# Mutations in an antibody Fv directed at an ArsR/SmtB family transcription factor

The target was an ArsR/SmtB family transcription factor from Anaerolinea, or possibly one domain of it. The site was largely helical, mixing hydrophobic side chains with charged and polar ones.

Target sequence: MELNLSSTRDIADLARFLQMIGNPLRLEILFCLLEQPCCVCELSSKLNHRQPCISQHLMRLRQAGLVNAKREGWKKYYFIPSPGVKKYLLCLQENWQGGLFNFLEHEKNA

Starting Fv: VH: QVQLVQSGAEMKKPGASVKVSCKASGYTFTNYYIHWVRQAPGQGLEWMGWINPKKGETNYAQKFQDWVTMTRDTSINTAYMELRLRSDDTAVYYCARGFIFTSAGAASDWGQGTLVTVSS VL: DIQMTQSPSFLSASVGDRVTITCRASQGVEFLIAWYQQKPGKAPKLLIYAADILRRGVPSRFGGSGSGTEFTLTISSLQPEDFATYYCQQQSGKTRTFGPGTKVEIK

In silico complex, binder last:
């Protein structure tokens, strides 16, 4: 078992993940995909952004490995392939206690 | 701190409607989905649906699709569940808050429940 | 809709016992299971989400495991305040379905 063999690579991969989700629209896309797989048209409608803009962010997320796509009929559906990423997003959402101010205060009460 | 305070118990006849309120405090109301869950006496929990308070989007369990209406008033941080009652709708009705920005998470905070009794 | 079952329906146990409750889904739900505790006359309380993540403030004697269609809630050393009914809930897709519950009573 390689307990710490990739620790430097793991930190870099974590940093890339954080940089990728540190964009408001990409974060909103991931939250939609957490609920269910979506096509570009559904994301565009739900998030009120033009489809080319949504597609560009999906391409960046896909290149980073955070989303993948599958065809069902005439539509391409995007989804989050990693259970670990989904769990992390859910954990982040559970711990966001009423906004930034409450988030910053949370550590004192844990 | 998060609080969901529901309206008081109601006694109704079949064919009437009930509107249960759920007033939220201690957080940004529009950022969290509100779920409605009921529990008949001596029975388990039954999910009825959710509302996204930001735009009023709803998703109902199929059983309730033609019988329930979920709404909200963002000016007073209050969610509502209105149900057209049948004789088997006696239950405690709960509102519950989900995780931030998603319907995918669990219900983290619950109201105290509202008993609705339906009798002929 | 996804059907949920729980076993056992009823469990009698002593303080200090290890308790295991099983929840099964009629189709795969990945890890999208939550566990709730409910005492008589009270609203449910969330214990565990995403199958195995303990909510903040939940005692460490509670644990969850499983994926796909079969999930467990474990209480490693039952305490007097743990006598309650426990519900699992699937959270896959747009629907939510509770299990029928497992009542844990004092022996």
């Amino acid at each position: 078992m390689e307990l710490n063999l990739s620790s430097t690579r793991d930190i870099a991969d974590l940093a890339r993940f954080l940089q990728m989700i540190g964009n408001p629209l990409r974060l909103e896309i991931l939250f939609c995909l957490l609920e269910q797989p979506c096509c570009v048209c559904e994301l565009s409608s739900k998030l009120n952004h033009r489809q080319p803009c949504i597609s560009q962010h999906l391409m960046r997320l896909r290149q980073a490995g955070l989303v993948n796509a599958k065809r069902e009929g005439w539509k391409k559906y995007y989804f989050i392939p990693s259970p670990g990423v989904k769990k992390y997003l859910l954990c982040l959402q559970e711990n966001w206690q009423g906004g930034l101010f409450n988030f910053l205060e949370h550590e004192k009460n844990a | 701190q998060v609080q969901l305070v529901q309206s008081g118990a109601e006694m109704k006849k079949p064919g009437a409607s009930v509107k249960v309120s759920c007033k939220a405090s201690g957080y940004t109301f529009t950022n969290y989905y509100i779920h409605w869950v009921r529990q008949a006496p001596g029975q388990g929990l039954e999910w009825m649906g959710w509302i996204n308070p930001k735009k009023g989007e709803t998703n109902y369990a199929q059983k309730f699709q033609d019988w329930v209406t979920m709404t909200r008033d963002t000016s007073i941080n209050t969610a509502y569940m209105e149900l057209r009652l049948r004789s088997d709708d006696t239950a405690v009705y709960y509102c519950a808050r989900g995780f931030i920005f998603t319907s995918a998470g669990a219900a983290s905070d619950w109201g105290q429940g509202t008993l609705v009794t339906v009798s002929s | 809709d996804i059907q949920m079952t729980q076993s056992p329906s009823f469990l009698s146990a002593s303080v200090g016992d290890r308790v295991t409750i099983t929840c099964r889904a009629s189709q795969g739900v990945e890890f999208l299971i939550a566990w709730y505790q409910q005492k008589p006359g009270k609203a449910p309380k969330l214990l565990i989400y995403a199958a195995d993540i303990l909510r903040r403030g939940v005692p460490s004697r509670f644990g969850g495991s499983g994926s796909g269609t079969e999930f467990t809630l474990t209480i490693s050393s039952l305490q007097p305040e743990d006598f309650a009914t426990y519900y699992c809930q699937q959270q896959s897709g747009k629907t939510r379905t509770f299990g029928p519950g497992t009542k844990v009573e004092i022996k």

Residues are numbered sequentially along each chain. All structures and outcomes were computed predictions, not measurements. Each candidate was built on, and compared with, the best design so far, called the current lead.

## Light-chain L32Y

Light-chain Leu32 in CDR-L1 only grazed target Leu90. With tyrosine there, the candidate ranked better and became the current lead. Tyr32 packed against Leu90 and hydrogen-bonded to the backbone of target Leu34, suggesting that the spot suited a ring with a polar tip.

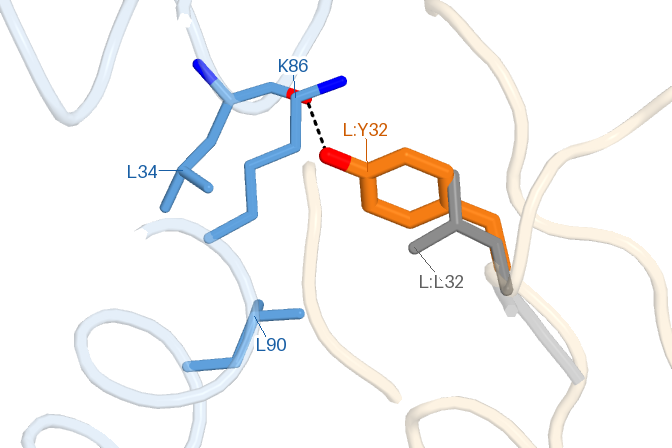
Light-chain L32Y with target Leu34, Lys86 and Leu90, showing the old side chain in gray, the new in orange and target residues in blue. These views use one predicted model apiece and draw its polar contacts as dashes; the description keeps to bonds found in a majority of the models.

## Heavy-chain E57L + light-chain R56N

Heavy-chain Glu57 lay at the fringe of target Lys46, while light-chain Arg56 brushed target Glu94, Asn95, Gly98 and Leu100. The pair came out behind in the prediction and was dropped. Leu57 had no persistent contact, and Asn56 only skimmed Glu94. Each mutation removed a charge near an opposite one, so either could have been responsible.

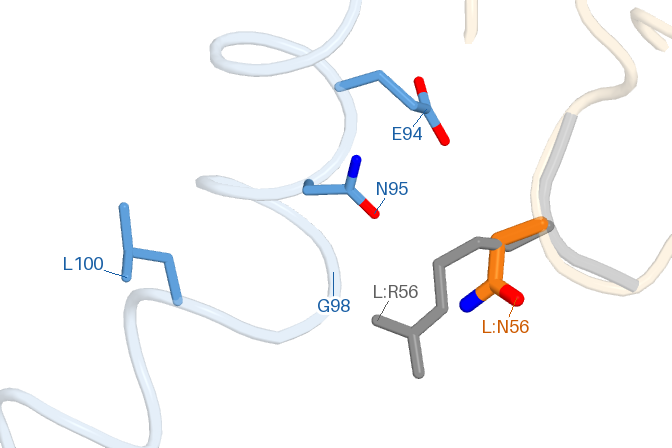
Light-chain R56N with target Glu94, Asn95, Gly98 and Leu100.

## Heavy-chain G98A

Heavy-chain Gly98 in CDR-H3 had no lasting target contact. Alanine was predicted to destabilize the complex, and glycine stayed. Ala98 made no steady contact either, and neighbors even gained some, so the contacts did not explain the result. The loop may need glycine's backbone freedom.

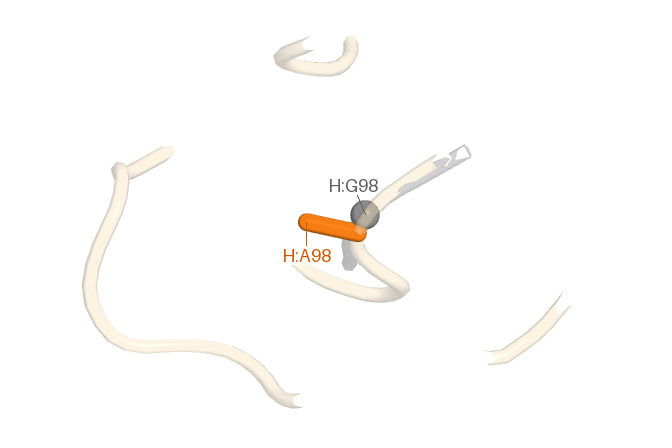
Heavy-chain G98A, with no target residue close enough to draw.

## Heavy-chain T102K

Heavy-chain Thr102 in CDR-H3 rested against target Gln93. Predicted affinity decreased with lysine, which was discarded. Lys102 found no stable partner, and heavy-chain Phe99 lost its packing on target Leu90 and Gln93. The longer side chain probably unsettled the loop.

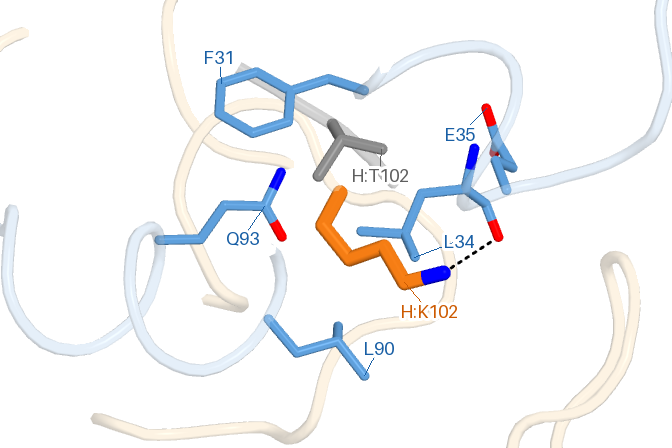
Heavy-chain T102K with target Phe31, Leu34, Glu35, Leu90 and Gln93.

## Heavy-chain S103R + light-chain F31Y

Heavy-chain Ser103 hydrogen-bonded to target Glu35, and light-chain Phe31 lay against target Pro83, Lys86 and Lys87. This candidate ranked worse and was set aside. Its position on the target was too uncertain to read contacts from, and the two mutations' effects could not be separated.

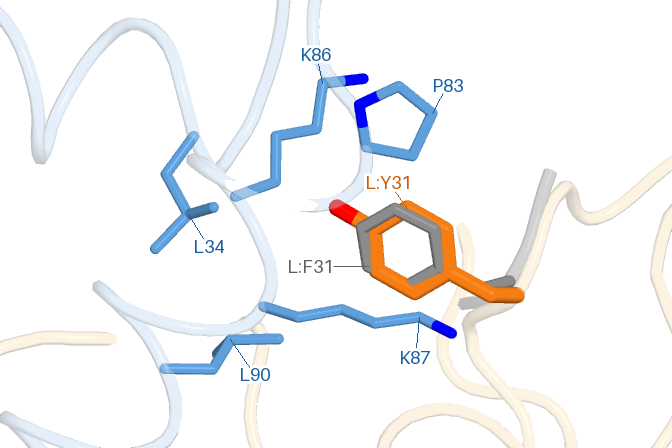
Light-chain F31Y with target Leu34, Pro83, Lys86, Lys87 and Leu90.

## Light-chain Y49K

Light-chain Tyr49, a framework residue, covered target Leu90, Cys91 and Glu94. Lysine was predicted to diminish binding, so tyrosine remained. No reliable arrangement of the complex emerged. A flexible cation presumably made a poor substitute for a ring over leucine and cysteine, even with a glutamate nearby.

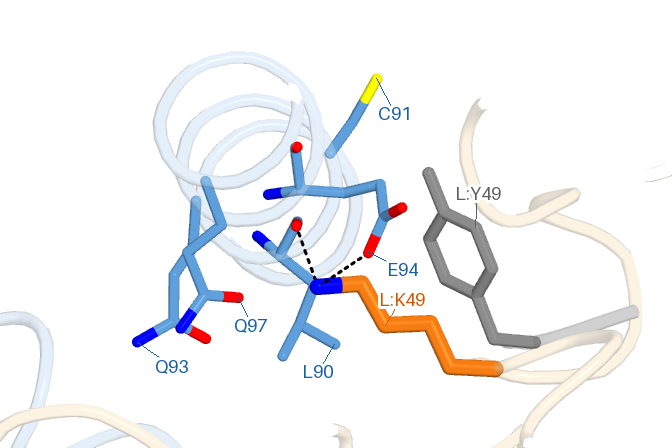
Light-chain Y49K with target Leu90, Cys91, Gln93, Glu94 and Gln97.

## Heavy-chain K55T

Heavy-chain Lys55 in CDR-H2 hydrogen-bonded to the backbone of target Lys46. Threonine came out ahead in the prediction and was carried forward. Thr55 had no steady target contact, so no new interaction explained the gain. Removing a positive charge near the target's lysine may have outweighed the lost bond.

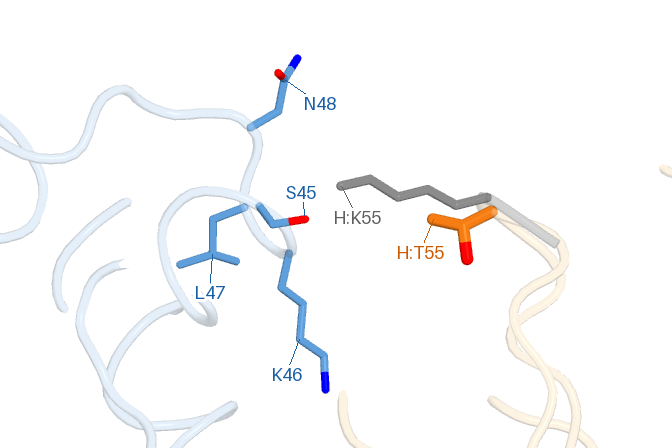
Heavy-chain K55T with target Ser45, Lys46, Leu47 and Asn48.

## Heavy-chain A104H + light-chain G93F

Heavy-chain Ala104 sat against target Leu34 and Glu35, and light-chain Gly93 just reached Glu35. Together the mutations were predicted to destabilize the complex, and neither was kept. His104 hydrogen-bonded to the backbone of both target residues, but Phe93 found no lasting partner and light-chain Tyr32 lost its bond to Leu34. The added bulk may have crowded this corner.

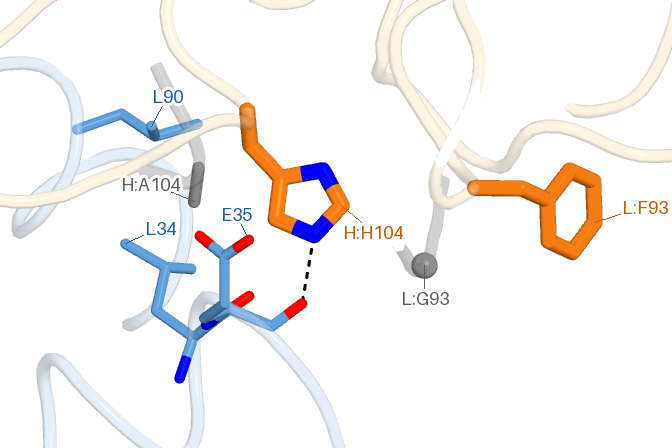
Heavy-chain A104H + light-chain G93F with target Leu34, Glu35 and Leu90.

## Heavy-chain T28G + S103Y

Heavy-chain Thr28 had no regular target contact, whereas Ser103 hydrogen-bonded to target Glu35. The candidate ranked worse, leaving the current lead unchanged. Gly28 also lacked contacts. Tyr103 packed against target Phe31, Leu34, Glu35 and Leu90, but the hydrogen bond was gone, and heavy-chain Phe99, Thr102 and Ala104 each lost a contact. The ring may have displaced CDR-H3, although an effect of Gly28 could not be excluded.

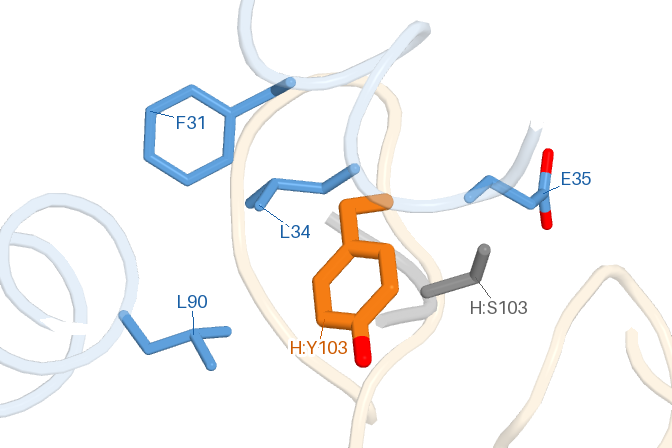
Heavy-chain S103Y with target Phe31, Leu34, Glu35 and Leu90.

## Light-chain Y32R

Light-chain Tyr32 hydrogen-bonded to the backbone of target Leu34. With arginine, predicted affinity decreased, and tyrosine was retained. Arg32 preserved the bond but placed a positive charge near target Lys86. The position apparently called for an uncharged donor.

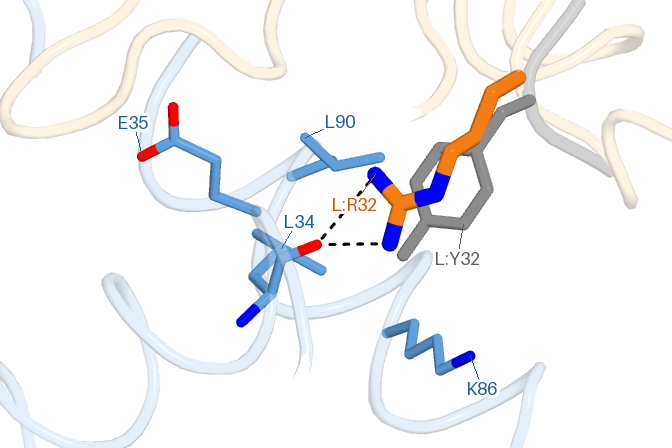
Light-chain Y32R with target Leu34, Glu35, Lys86 and Leu90.

## Heavy-chain Y27W + light-chain E30F

Heavy-chain Tyr27 made no consistent target contact, while light-chain Glu30 formed a salt bridge with target Lys86. The candidate came out far behind in the prediction and was abandoned. The Fv could not be placed with confidence. Losing the salt bridge was a plausible cause, though tryptophan might also have disturbed CDR-H1.

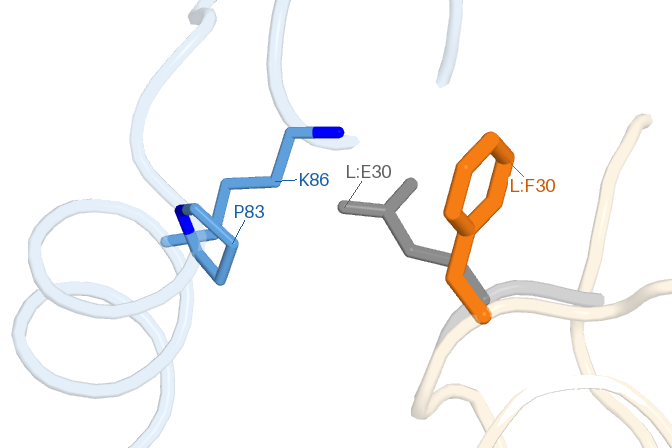
Light-chain E30F with target Pro83 and Lys86.

## Heavy-chain I100S

Heavy-chain Ile100 packed against target Gln93 and Trp96, and its backbone hydrogen-bonded to Gln93. Serine was predicted to boost binding and entered the current lead. Ser100 hydrogen-bonded to Gln93, and heavy-chain Phe101 gained both packing and a backbone bond there. Heavy-chain Thr102 shifted from Gln93 to target Phe31. The small polar residue seemingly let the loop settle around the glutamine.

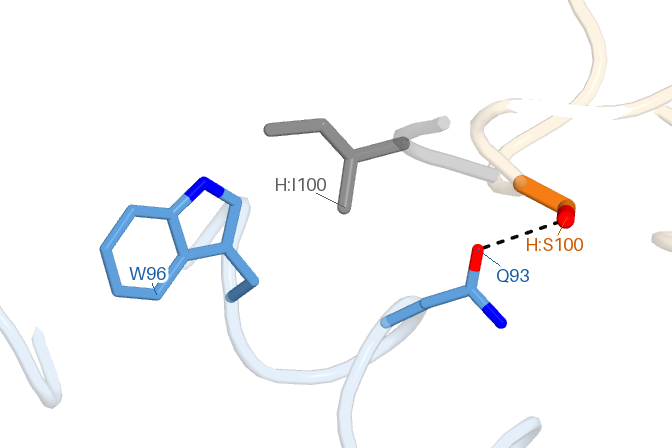
Heavy-chain I100S with target Gln93 and Trp96.

## Light-chain F31I + R55H

Light-chain Phe31 spanned target Pro83, Lys86 and Lys87, and light-chain Arg55 by then made only slight contact with target Glu94. The pair was predicted to stabilize the complex, and both mutations were adopted. Ile31 touched only Lys87, while His55 packed against Glu94 and hydrogen-bonded to it. Light-chain Gly93 also gained a backbone-to-backbone bond with target Glu35. The new bonds may have outweighed the reduced packing, but neither mutation was tested alone.

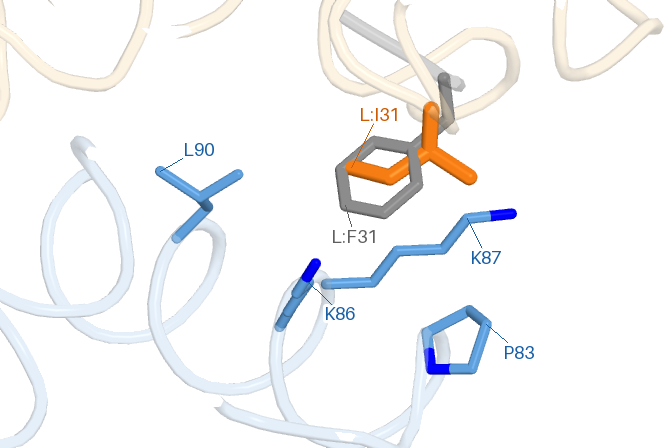
Light-chain F31I with target Pro83, Lys86, Lys87 and Leu90.

## Heavy-chain A104V + light-chain Q91F

Heavy-chain Ala104 rested on target Leu34, and light-chain Gln91 had no steady target contact. The candidate ranked worse and was not retained. Val104 packed against target Glu35 instead, and Phe91 scarcely reached target Leu90. Heavy-chain Ser103 and light-chain Gly93 both lost backbone bonds to Glu35, suggesting that one or both larger residues disturbed the close fit.

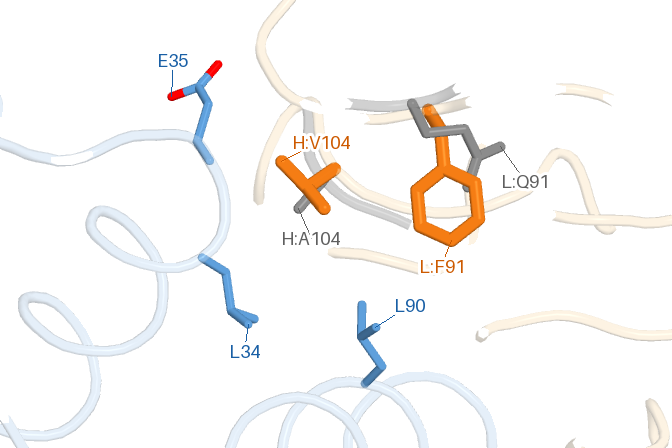
Heavy-chain A104V + light-chain Q91F with target Leu34, Glu35 and Leu90.

## Heavy-chain T102L

Heavy-chain Thr102 now lay against target Phe31. Leucine was predicted to diminish binding, and threonine stayed. Leu102 reached target Glu28, Phe31, Cys32 and Leu47, yet heavy-chain Ser103 lost its hydrogen bonds to target Glu35, and heavy-chain Phe99 left target Leu90. As with lysine, a larger side chain here seemed to cost its neighbors their contacts.

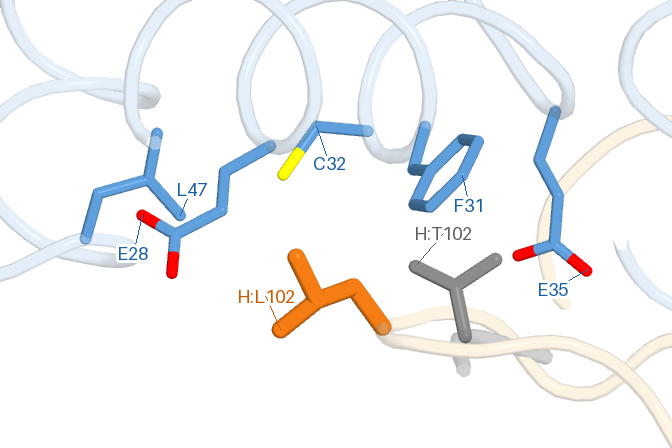
Heavy-chain T102L with target Glu28, Phe31, Cys32, Glu35 and Leu47.

## The final design and the target's preferences

The best design combined heavy-chain K55T + I100S with light-chain F31I + L32Y + R55H. It ranked far better than the starting Fv, and its interface was predicted with confidence.

Final Fv: VH: QVQLVQSGAEMKKPGASVKVSCKASGYTFTNYYIHWVRQAPGQGLEWMGWINPKTGETNYAQKFQDWVTMTRDTSINTAYMELRLRSDDTAVYYCARGFSFTSAGAASDWGQGTLVTVSS VL: DIQMTQSPSFLSASVGDRVTITCRASQGVEIYIAWYQQKPGKAPKLLIYAADILHRGVPSRFGGSGSGTEFTLTISSLQPEDFATYYCQQQSGKTRTFGPGTKVEIK

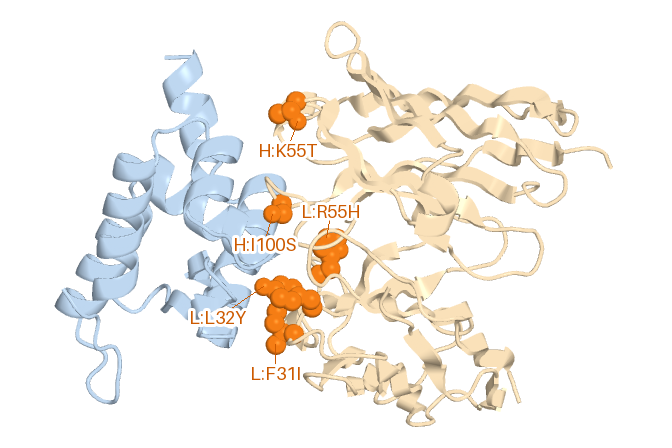
The final complex, with the target in pale blue, the binder in pale orange and side chains that differ from the start as orange spheres.

The predictions favored aromatic cover for the hydrophobic surface: heavy-chain Phe99 and light-chain Tyr49 over target Leu90 and Glu94, and heavy-chain Phe101 against target Phe31 and Trp96. Uncharged hydrogen-bonding residues surrounded these, with light-chain Tyr32 at the target's Leu34 backbone, heavy-chain Ser100 at Gln93, heavy-chain Ser103 at Glu35 and light-chain His55 at Glu94. Acidic light-chain Glu30 and Asp52 paired with target Lys86 and Lys87.

The predictions disfavored positive charge at light-chain 32 and 49 and preferred threonine to lysine at heavy-chain 55. They also favored small residues at heavy-chain 98, 100 and 102 and, on the weaker evidence of paired mutations, at 103 and 104. Above all, they argued against added bulk that gained contacts at the expense of the hydrogen bonds to target Leu34 and Glu35.